# Substitutions in a minibinder against a MarR family regulator

The target is a MarR family winged helix-turn-helix transcriptional regulator from Thermodesulfobacteriota.

Target sequence: MKYADGEMLHEFFKAIYGAWKSVEEVEESIHMESGMSRAQKINLAHLISAGPMTVSDLAFKRGVSRQSVQVGVGSMVEQGYVQLIENPRHKKAKLVQVTSHGRELYELSEKAENEIIEKAFPKFAAEDVSNATSLLNMVREKLEKLEPKVLKMRQED

Starting minibinder: LPRGQYYDVDNFTVEDFIELFYELKAKGVLDTETVFIYQRAVRAKHRGDKRRLRRLLRKLARKLE

Every structure and binding outcome here is a computed prediction, with no experimental measurement behind it.

## I18T

With I18T, the binder is expected to bind about as tightly as the starting design, which remains the incumbent. Ile18, in the binder's first helix, rests against the target's His101, and threonine does the same. A smaller, more polar side chain with the same β-branching appears sufficient.

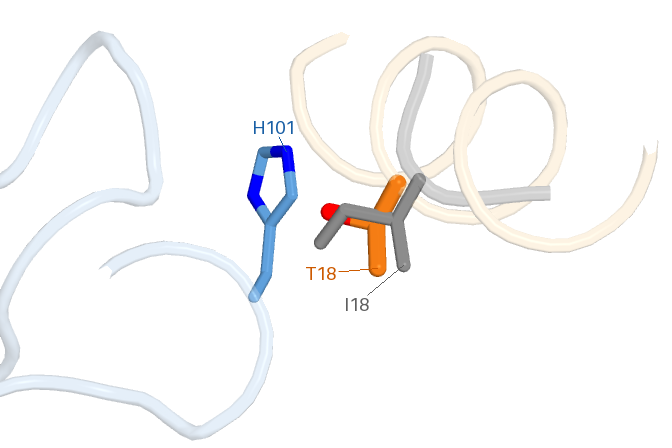
I18T beside target His101, with the old side chain in gray, the new one in orange and the target in blue. Here and below, any dashes link polar atoms that lie close in one sampled model; the discussion ignores those that don't recur across predictions.

## Y38N+Q39N

After Y38N+Q39N, predicted affinity is about the same, and the incumbent stays. In the binder's second helix, Tyr38 hydrogen-bonds to target His101 and lies against Leu105, whereas Asn38 only grazes Leu105. Asn39 loses glutamine's contact with target Met36 but preserves its hydrogen bonds to Ser109 and the Ser34 backbone. Binder Arg43 gains a bond to the target's Met32 backbone, which may offset the losses.

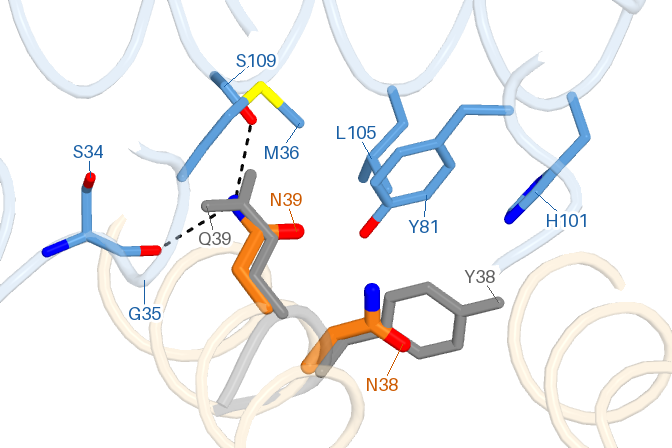
Y38N+Q39N among target Ser34, Met36, His101, Leu105 and Ser109.

## L30M

L30M yields a binder predicted to grip the target more firmly than the incumbent, and it is carried forward. From the loop between the binder's helices, both leucine and methionine touch target Leu108. The gains lie nearby: binder Lys25 now reaches Leu108, and binder Val35 meets target Ser109. The flexible, unbranched methionine may let these neighbors settle closer.

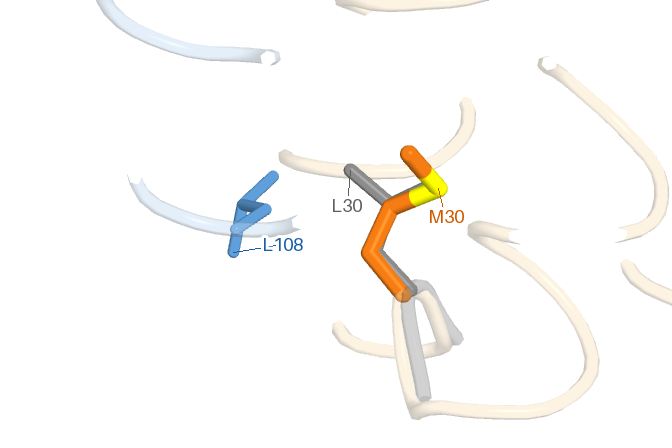
L30M next to target Leu108.

## V14E

If the binder acquires V14E, the modelled complex becomes much less stable, so valine stays. Val14, in the first helix, lies against target Gln79, while glutamate meets Gly80 instead. Placing a charge where a compact nonpolar group fits probably carries a desolvation cost, which a new contact between binder Gln39 and target Ser34 does not repay.

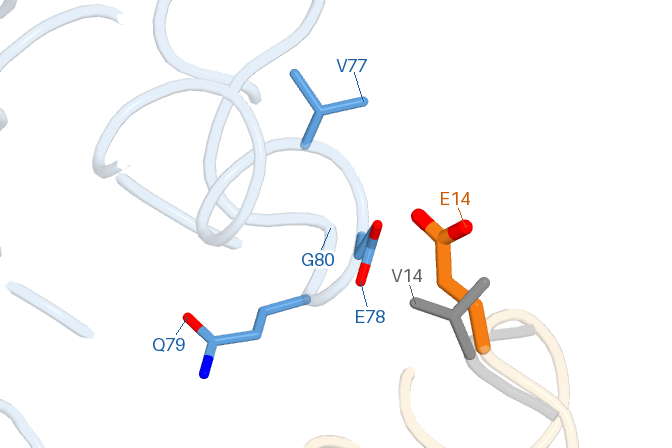
V14E near target Val77, Glu78, Gln79 and Gly80.

## F21Y

The prediction for F21Y is much looser binding, and the variant is dropped. Phe21, in the first helix, nestles among target His101, Glu104, Leu105 and Leu108. Tyrosine keeps these contacts and adds a hydrogen bond to Glu104, but binder Tyr22 loses its hold on that glutamate, and binder Lys25 leaves Leu108. The added hydroxyl seems to compete for a partner that is already well served.

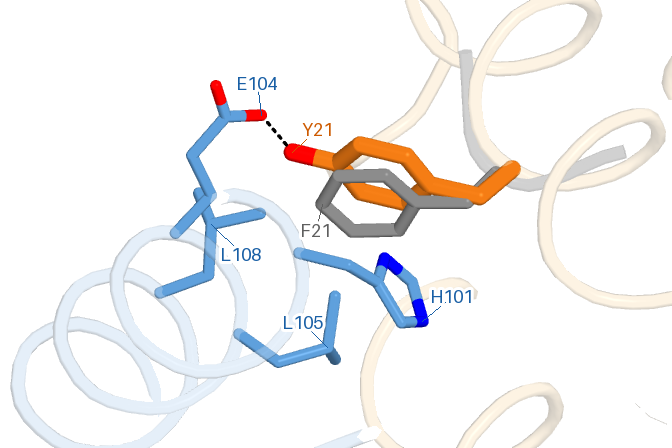
F21Y amid target His101, Glu104, Leu105 and Leu108.

## F21K+T32S

With F21K+T32S, the binder is expected to bind far less tightly, and neither change is kept. Lysine puts a charge where the ring meets target Leu105 and Leu108. Serine removes a methyl group from binder Thr32, which touches target Ala112 and Ile116 and hydrogen-bonds to Glu115. Either could hurt, and the variant's placement is too uncertain for new contacts to be read.

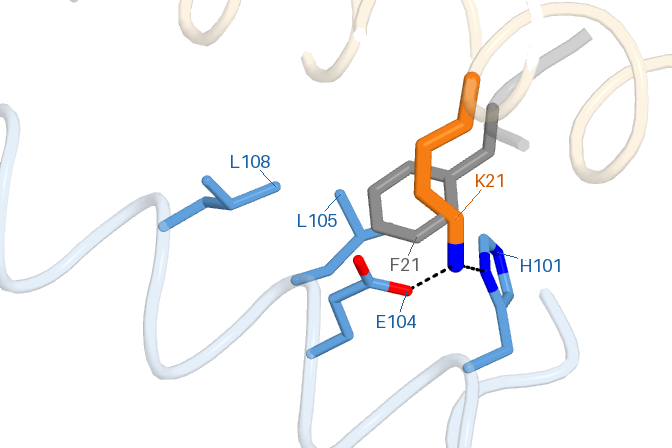
F21K with target His101, Glu104, Leu105 and Leu108.

## T32Y+Y38L

After T32Y+Y38L, computed affinity is far lower, and the incumbent stands. No reliable bound arrangement emerges for these second-helix substitutions. Tyrosine may be too bulky for threonine's place beside target Ala112 and Ile116, and leucine cannot hydrogen-bond to target His101. The earlier tolerance of Asn38 casts suspicion on position 32, although neither substitution is tested alone.

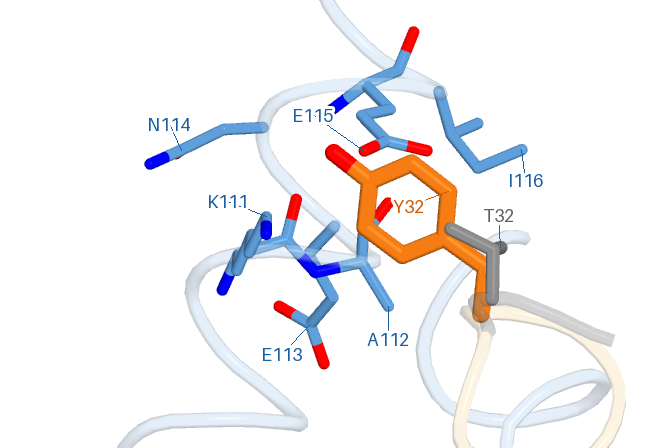
T32Y, superimposed on the earlier design's pose, near target Ala112, Glu115 and Ile116.

## K25V

K25V yields a binder predicted to hold the target far less firmly, and it is set aside. Lys25, in the first helix, forms a salt bridge with target Glu104 and leans on Leu108. The variant cannot be placed with confidence, but a short, uncharged valine cannot form that ion pair, a plausible cause of the decline.

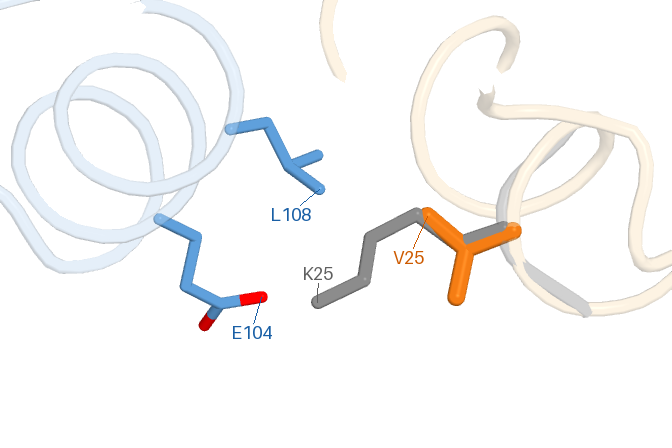
K25V, overlaid on the earlier design's pose, with target Glu104 and Leu108.

## Y22L

Should the binder acquire Y22L, the complex is predicted to be less stable, so tyrosine is retained. Tyr22 lies along target Glu104 and hydrogen-bonds to it, whereas leucine finds no lasting partner. Binder Lys25 and Met30 also slip from target Leu108, and binder Gln39 from target Met36. The phenol's reach and polarity may help seat the first helix.

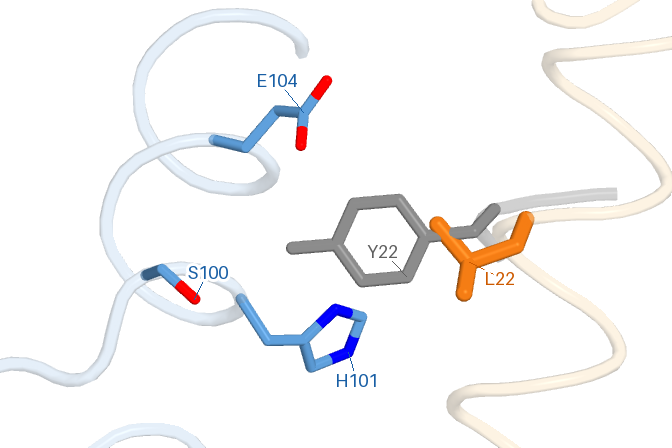
Y22L beside target Ser100, His101 and Glu104.

## F21M+F36L

F21M+F36L is modelled as much looser than the incumbent and is discarded. Met21 still touches target His101 and Glu104 but misses Leu105 and Leu108. In the second helix, Phe36 spans target Ser34, Ala112, Glu113 and Ile116, while Leu36 merely brushes Glu33 and Ile116. Hydrophobicity alone apparently cannot replace both broad rings, though each substitution's share is unknown.

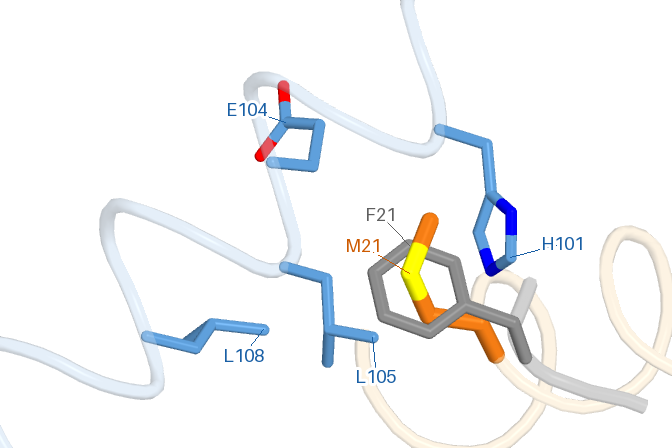
F21M against target His101, Glu104, Leu105 and Leu108.

## I18L

With I18L, the binder is expected to bind less tightly, and isoleucine stays. Leucine still meets target His101, yet binder Lys25 and Met30 lose target Leu108, and binder Val35 loses target Ser109. Since threonine is tolerated here, β-branched shape may matter more than hydrophobicity.

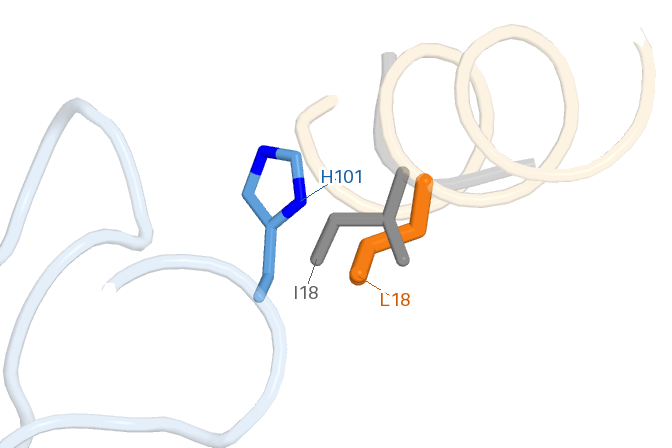
I18L alongside target His101.

## F36Q

After F36Q, predicted affinity is much lower, and the variant is dropped. Glutamine only skims target Ile116, giving up the ring's contacts with the loop at Ser34 and the helix at Ala112 and Glu113. Binder Lys25, Val35 and Gln39 also lose contacts. This isolated substitution suggests that a large nonpolar face is needed to bridge the target's loop and helix.

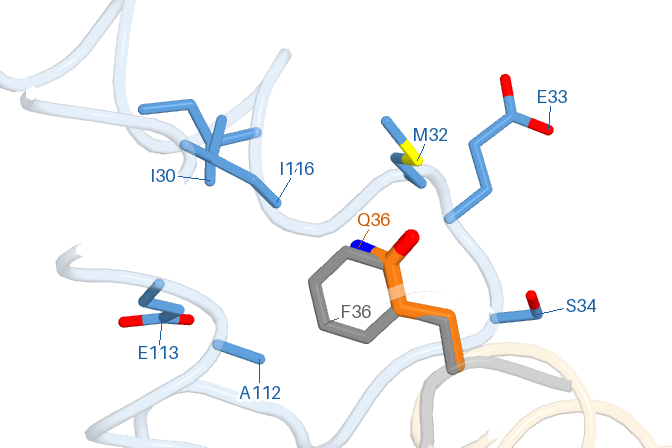
F36Q among target Ser34, Ala112, Glu113 and Ile116.

## Q5A+Y7D

Q5A+Y7D yields a binder computed to grip more firmly, and both substitutions join L30M in the incumbent. The positions lie in the binder's N-terminal loop, and neither engages the target consistently before or after. The contacts do not explain the gain, and it cannot be assigned to either substitution.

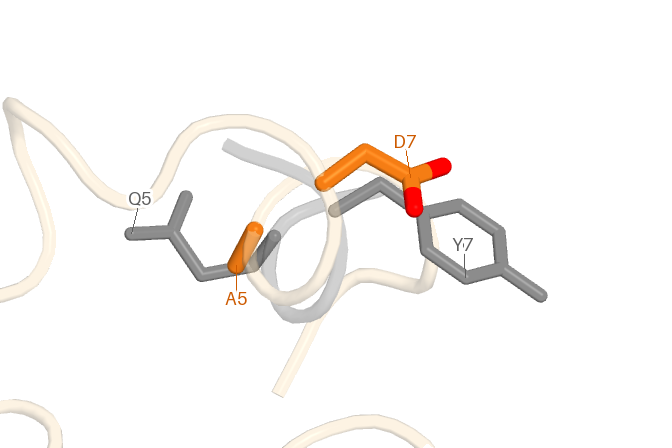
Q5A+Y7D, with no target residue near enough to draw.

## R40L+V42Y

Once the binder acquires R40L+V42Y, the modelled complex is far less stable, so neither is adopted. In the second helix, Arg40 lightly touches the target loop from Glu33 to Gly35, and leucine grazes only Gly35. Tyr42, like valine, rests on target Gln79. Binder Gln39 loses its bond to the target's Ser34 backbone and its contact with Met36. Lost charge, added bulk or both may unsettle the helix.

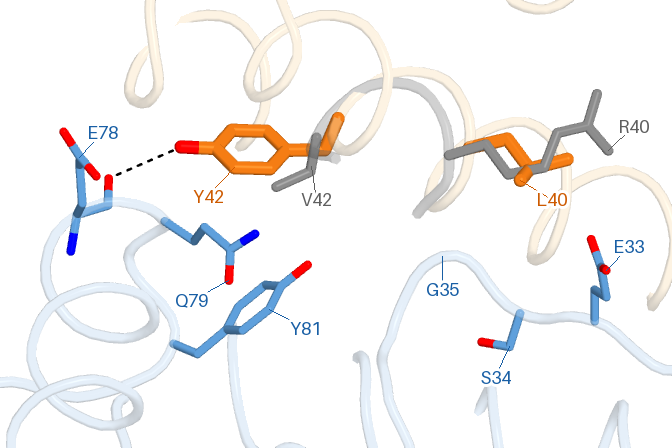
R40L+V42Y near target Glu33, Ser34, Gly35 and Gln79.

## H46Q

The prediction for H46Q is looser binding, and histidine remains. His46, in the second helix, touches and hydrogen-bonds to target Ser75. Glutamine bonds more widely, to Ser75, Glu78 and Gln79, but binder Gln39 loses its bond to the target's Ser34 backbone and binder Arg43 leaves target Gly35. New hydrogen bonds must compete with water and may be worth less than the fit they disturb.

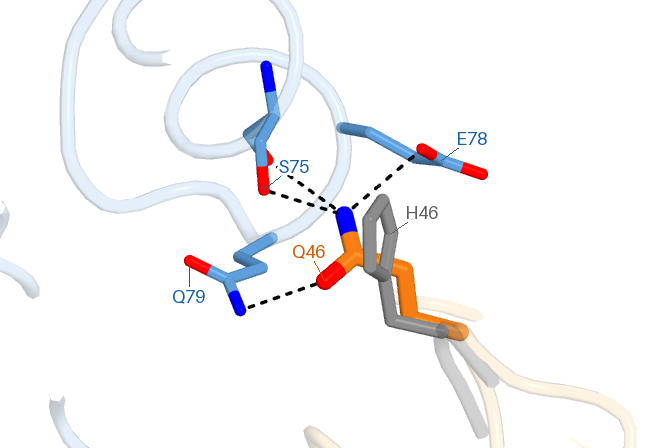
H46Q facing target Ser75, Glu78 and Gln79.

## F36S

With F36S, the binder is expected to bind far less tightly, and the incumbent holds. Serine abandons the ring's contacts with target Ser34, Ala112 and Ile116 and scarcely reaches Glu33. Binder Lys25, Val35 and Gln39 again lose interactions. As with glutamine, a smaller polar group probably leaves this surface uncovered.

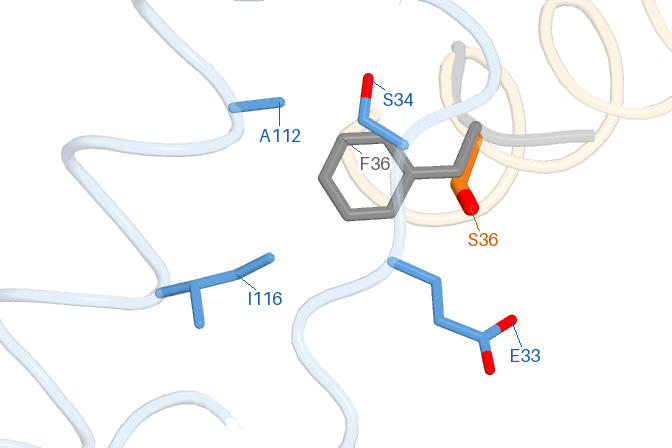
F36S with target Glu33, Ser34, Ala112 and Ile116.

## A5F+R43K

After A5F+R43K, computed affinity is essentially unchanged, and the pair is not kept. Binder position 5 still has no stable target contact. In the second helix, Lys43 retains arginine's contact with target Gly35 but lacks its hydrogen bond to the Met32 backbone. That bond seems dispensable, unless the substitutions offset each other.

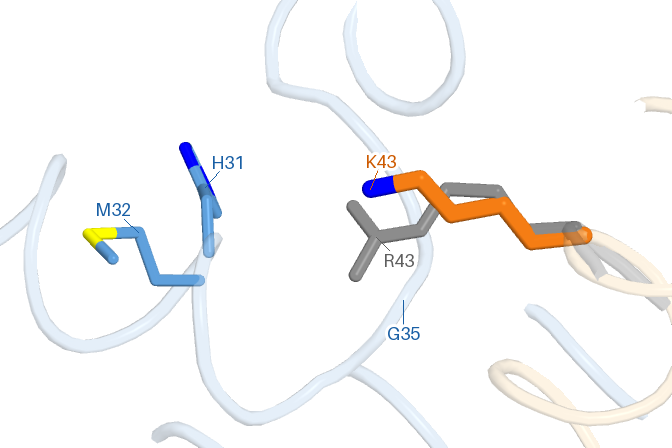
R43K near target His31, Met32 and Gly35.

## F21E+T32F

F21E+T32F yields a binder predicted to grip far less firmly, and it is rejected. No dependable pose is found, so any explanation rests on the incumbent's contacts. Glutamate would bring a negative charge beside target Glu104, Leu105 and Leu108. Phenylalanine would forfeit threonine's bond to target Glu115 and might crowd Ala112 and Ile116.

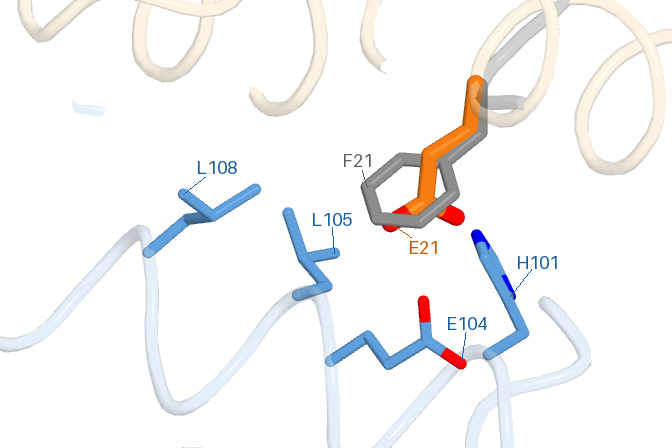
F21E, placed on the earlier design's pose, among target His101, Glu104, Leu105 and Leu108.

## F17L

When the binder acquires F17L, the complex is predicted to be more stable, and this variant becomes the incumbent. Neither side chain at this first-helix position holds a target contact. Elsewhere, binder Tyr22 gains a bond to the target's His101 backbone, while binder Val35 and Val42 reach target Ala112 and Tyr81, respectively. Binder Gln39 and His46 give up some interactions. The benefit looks indirect, perhaps arising from repacking within the binder.

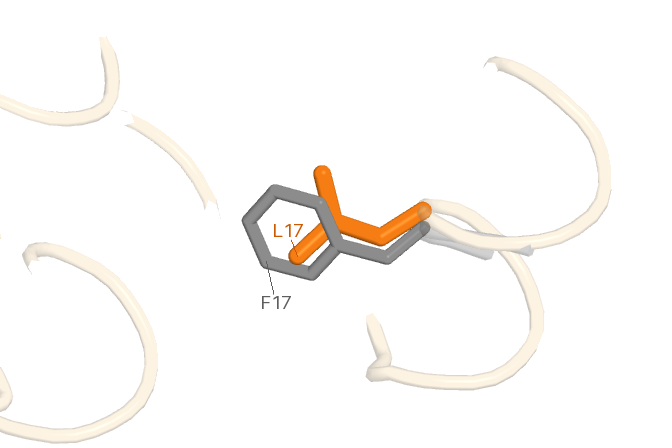
F17L, with no target residue close enough to appear.

## The resulting design

The best design carries Q5A+Y7D+F17L+L30M. It is predicted to bind far better than the starting design, and its interface is modelled with confidence.

Final sequence: LPRGAYDDVDNFTVEDLIELFYELKAKGVMDTETVFIYQRAVRAKHRGDKRRLRRLLRKLARKLE

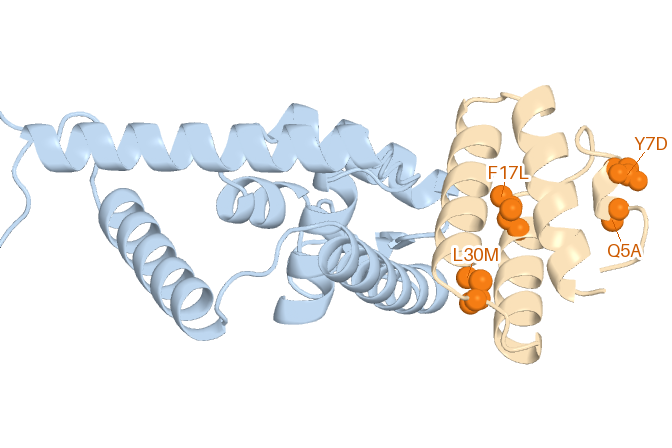
The whole final complex, with the target in pale blue, the binder in pale orange and the side chains that differ from the start as orange spheres.

## What the target wants from a binder

The predictions favor phenylalanine at binder positions 21 and 36, the first covering target Leu105 and Leu108 and the second Ala112 and Ile116. They also favor binder Tyr22 and Lys25 as the hydrogen-bond and salt-bridge partners of target Glu104.

Around these anchors, the preferred binder has a compact nonpolar Val14, a β-branched residue at 18, a flexible Met30 and His46. Thr32, Arg40 and Val42 are prudent to keep, though the evidence comes only from paired substitutions. Positions 38, 39 and 43 appear to accept some polar alternatives.

The predictions argue against shrinking the anchor rings or making them polar, placing glutamate at 14, and adding hydrogen bonds at the expense of neighboring contacts. They also reward some changes away from the interface, as Leu17 and the Ala5 and Asp7 pair show.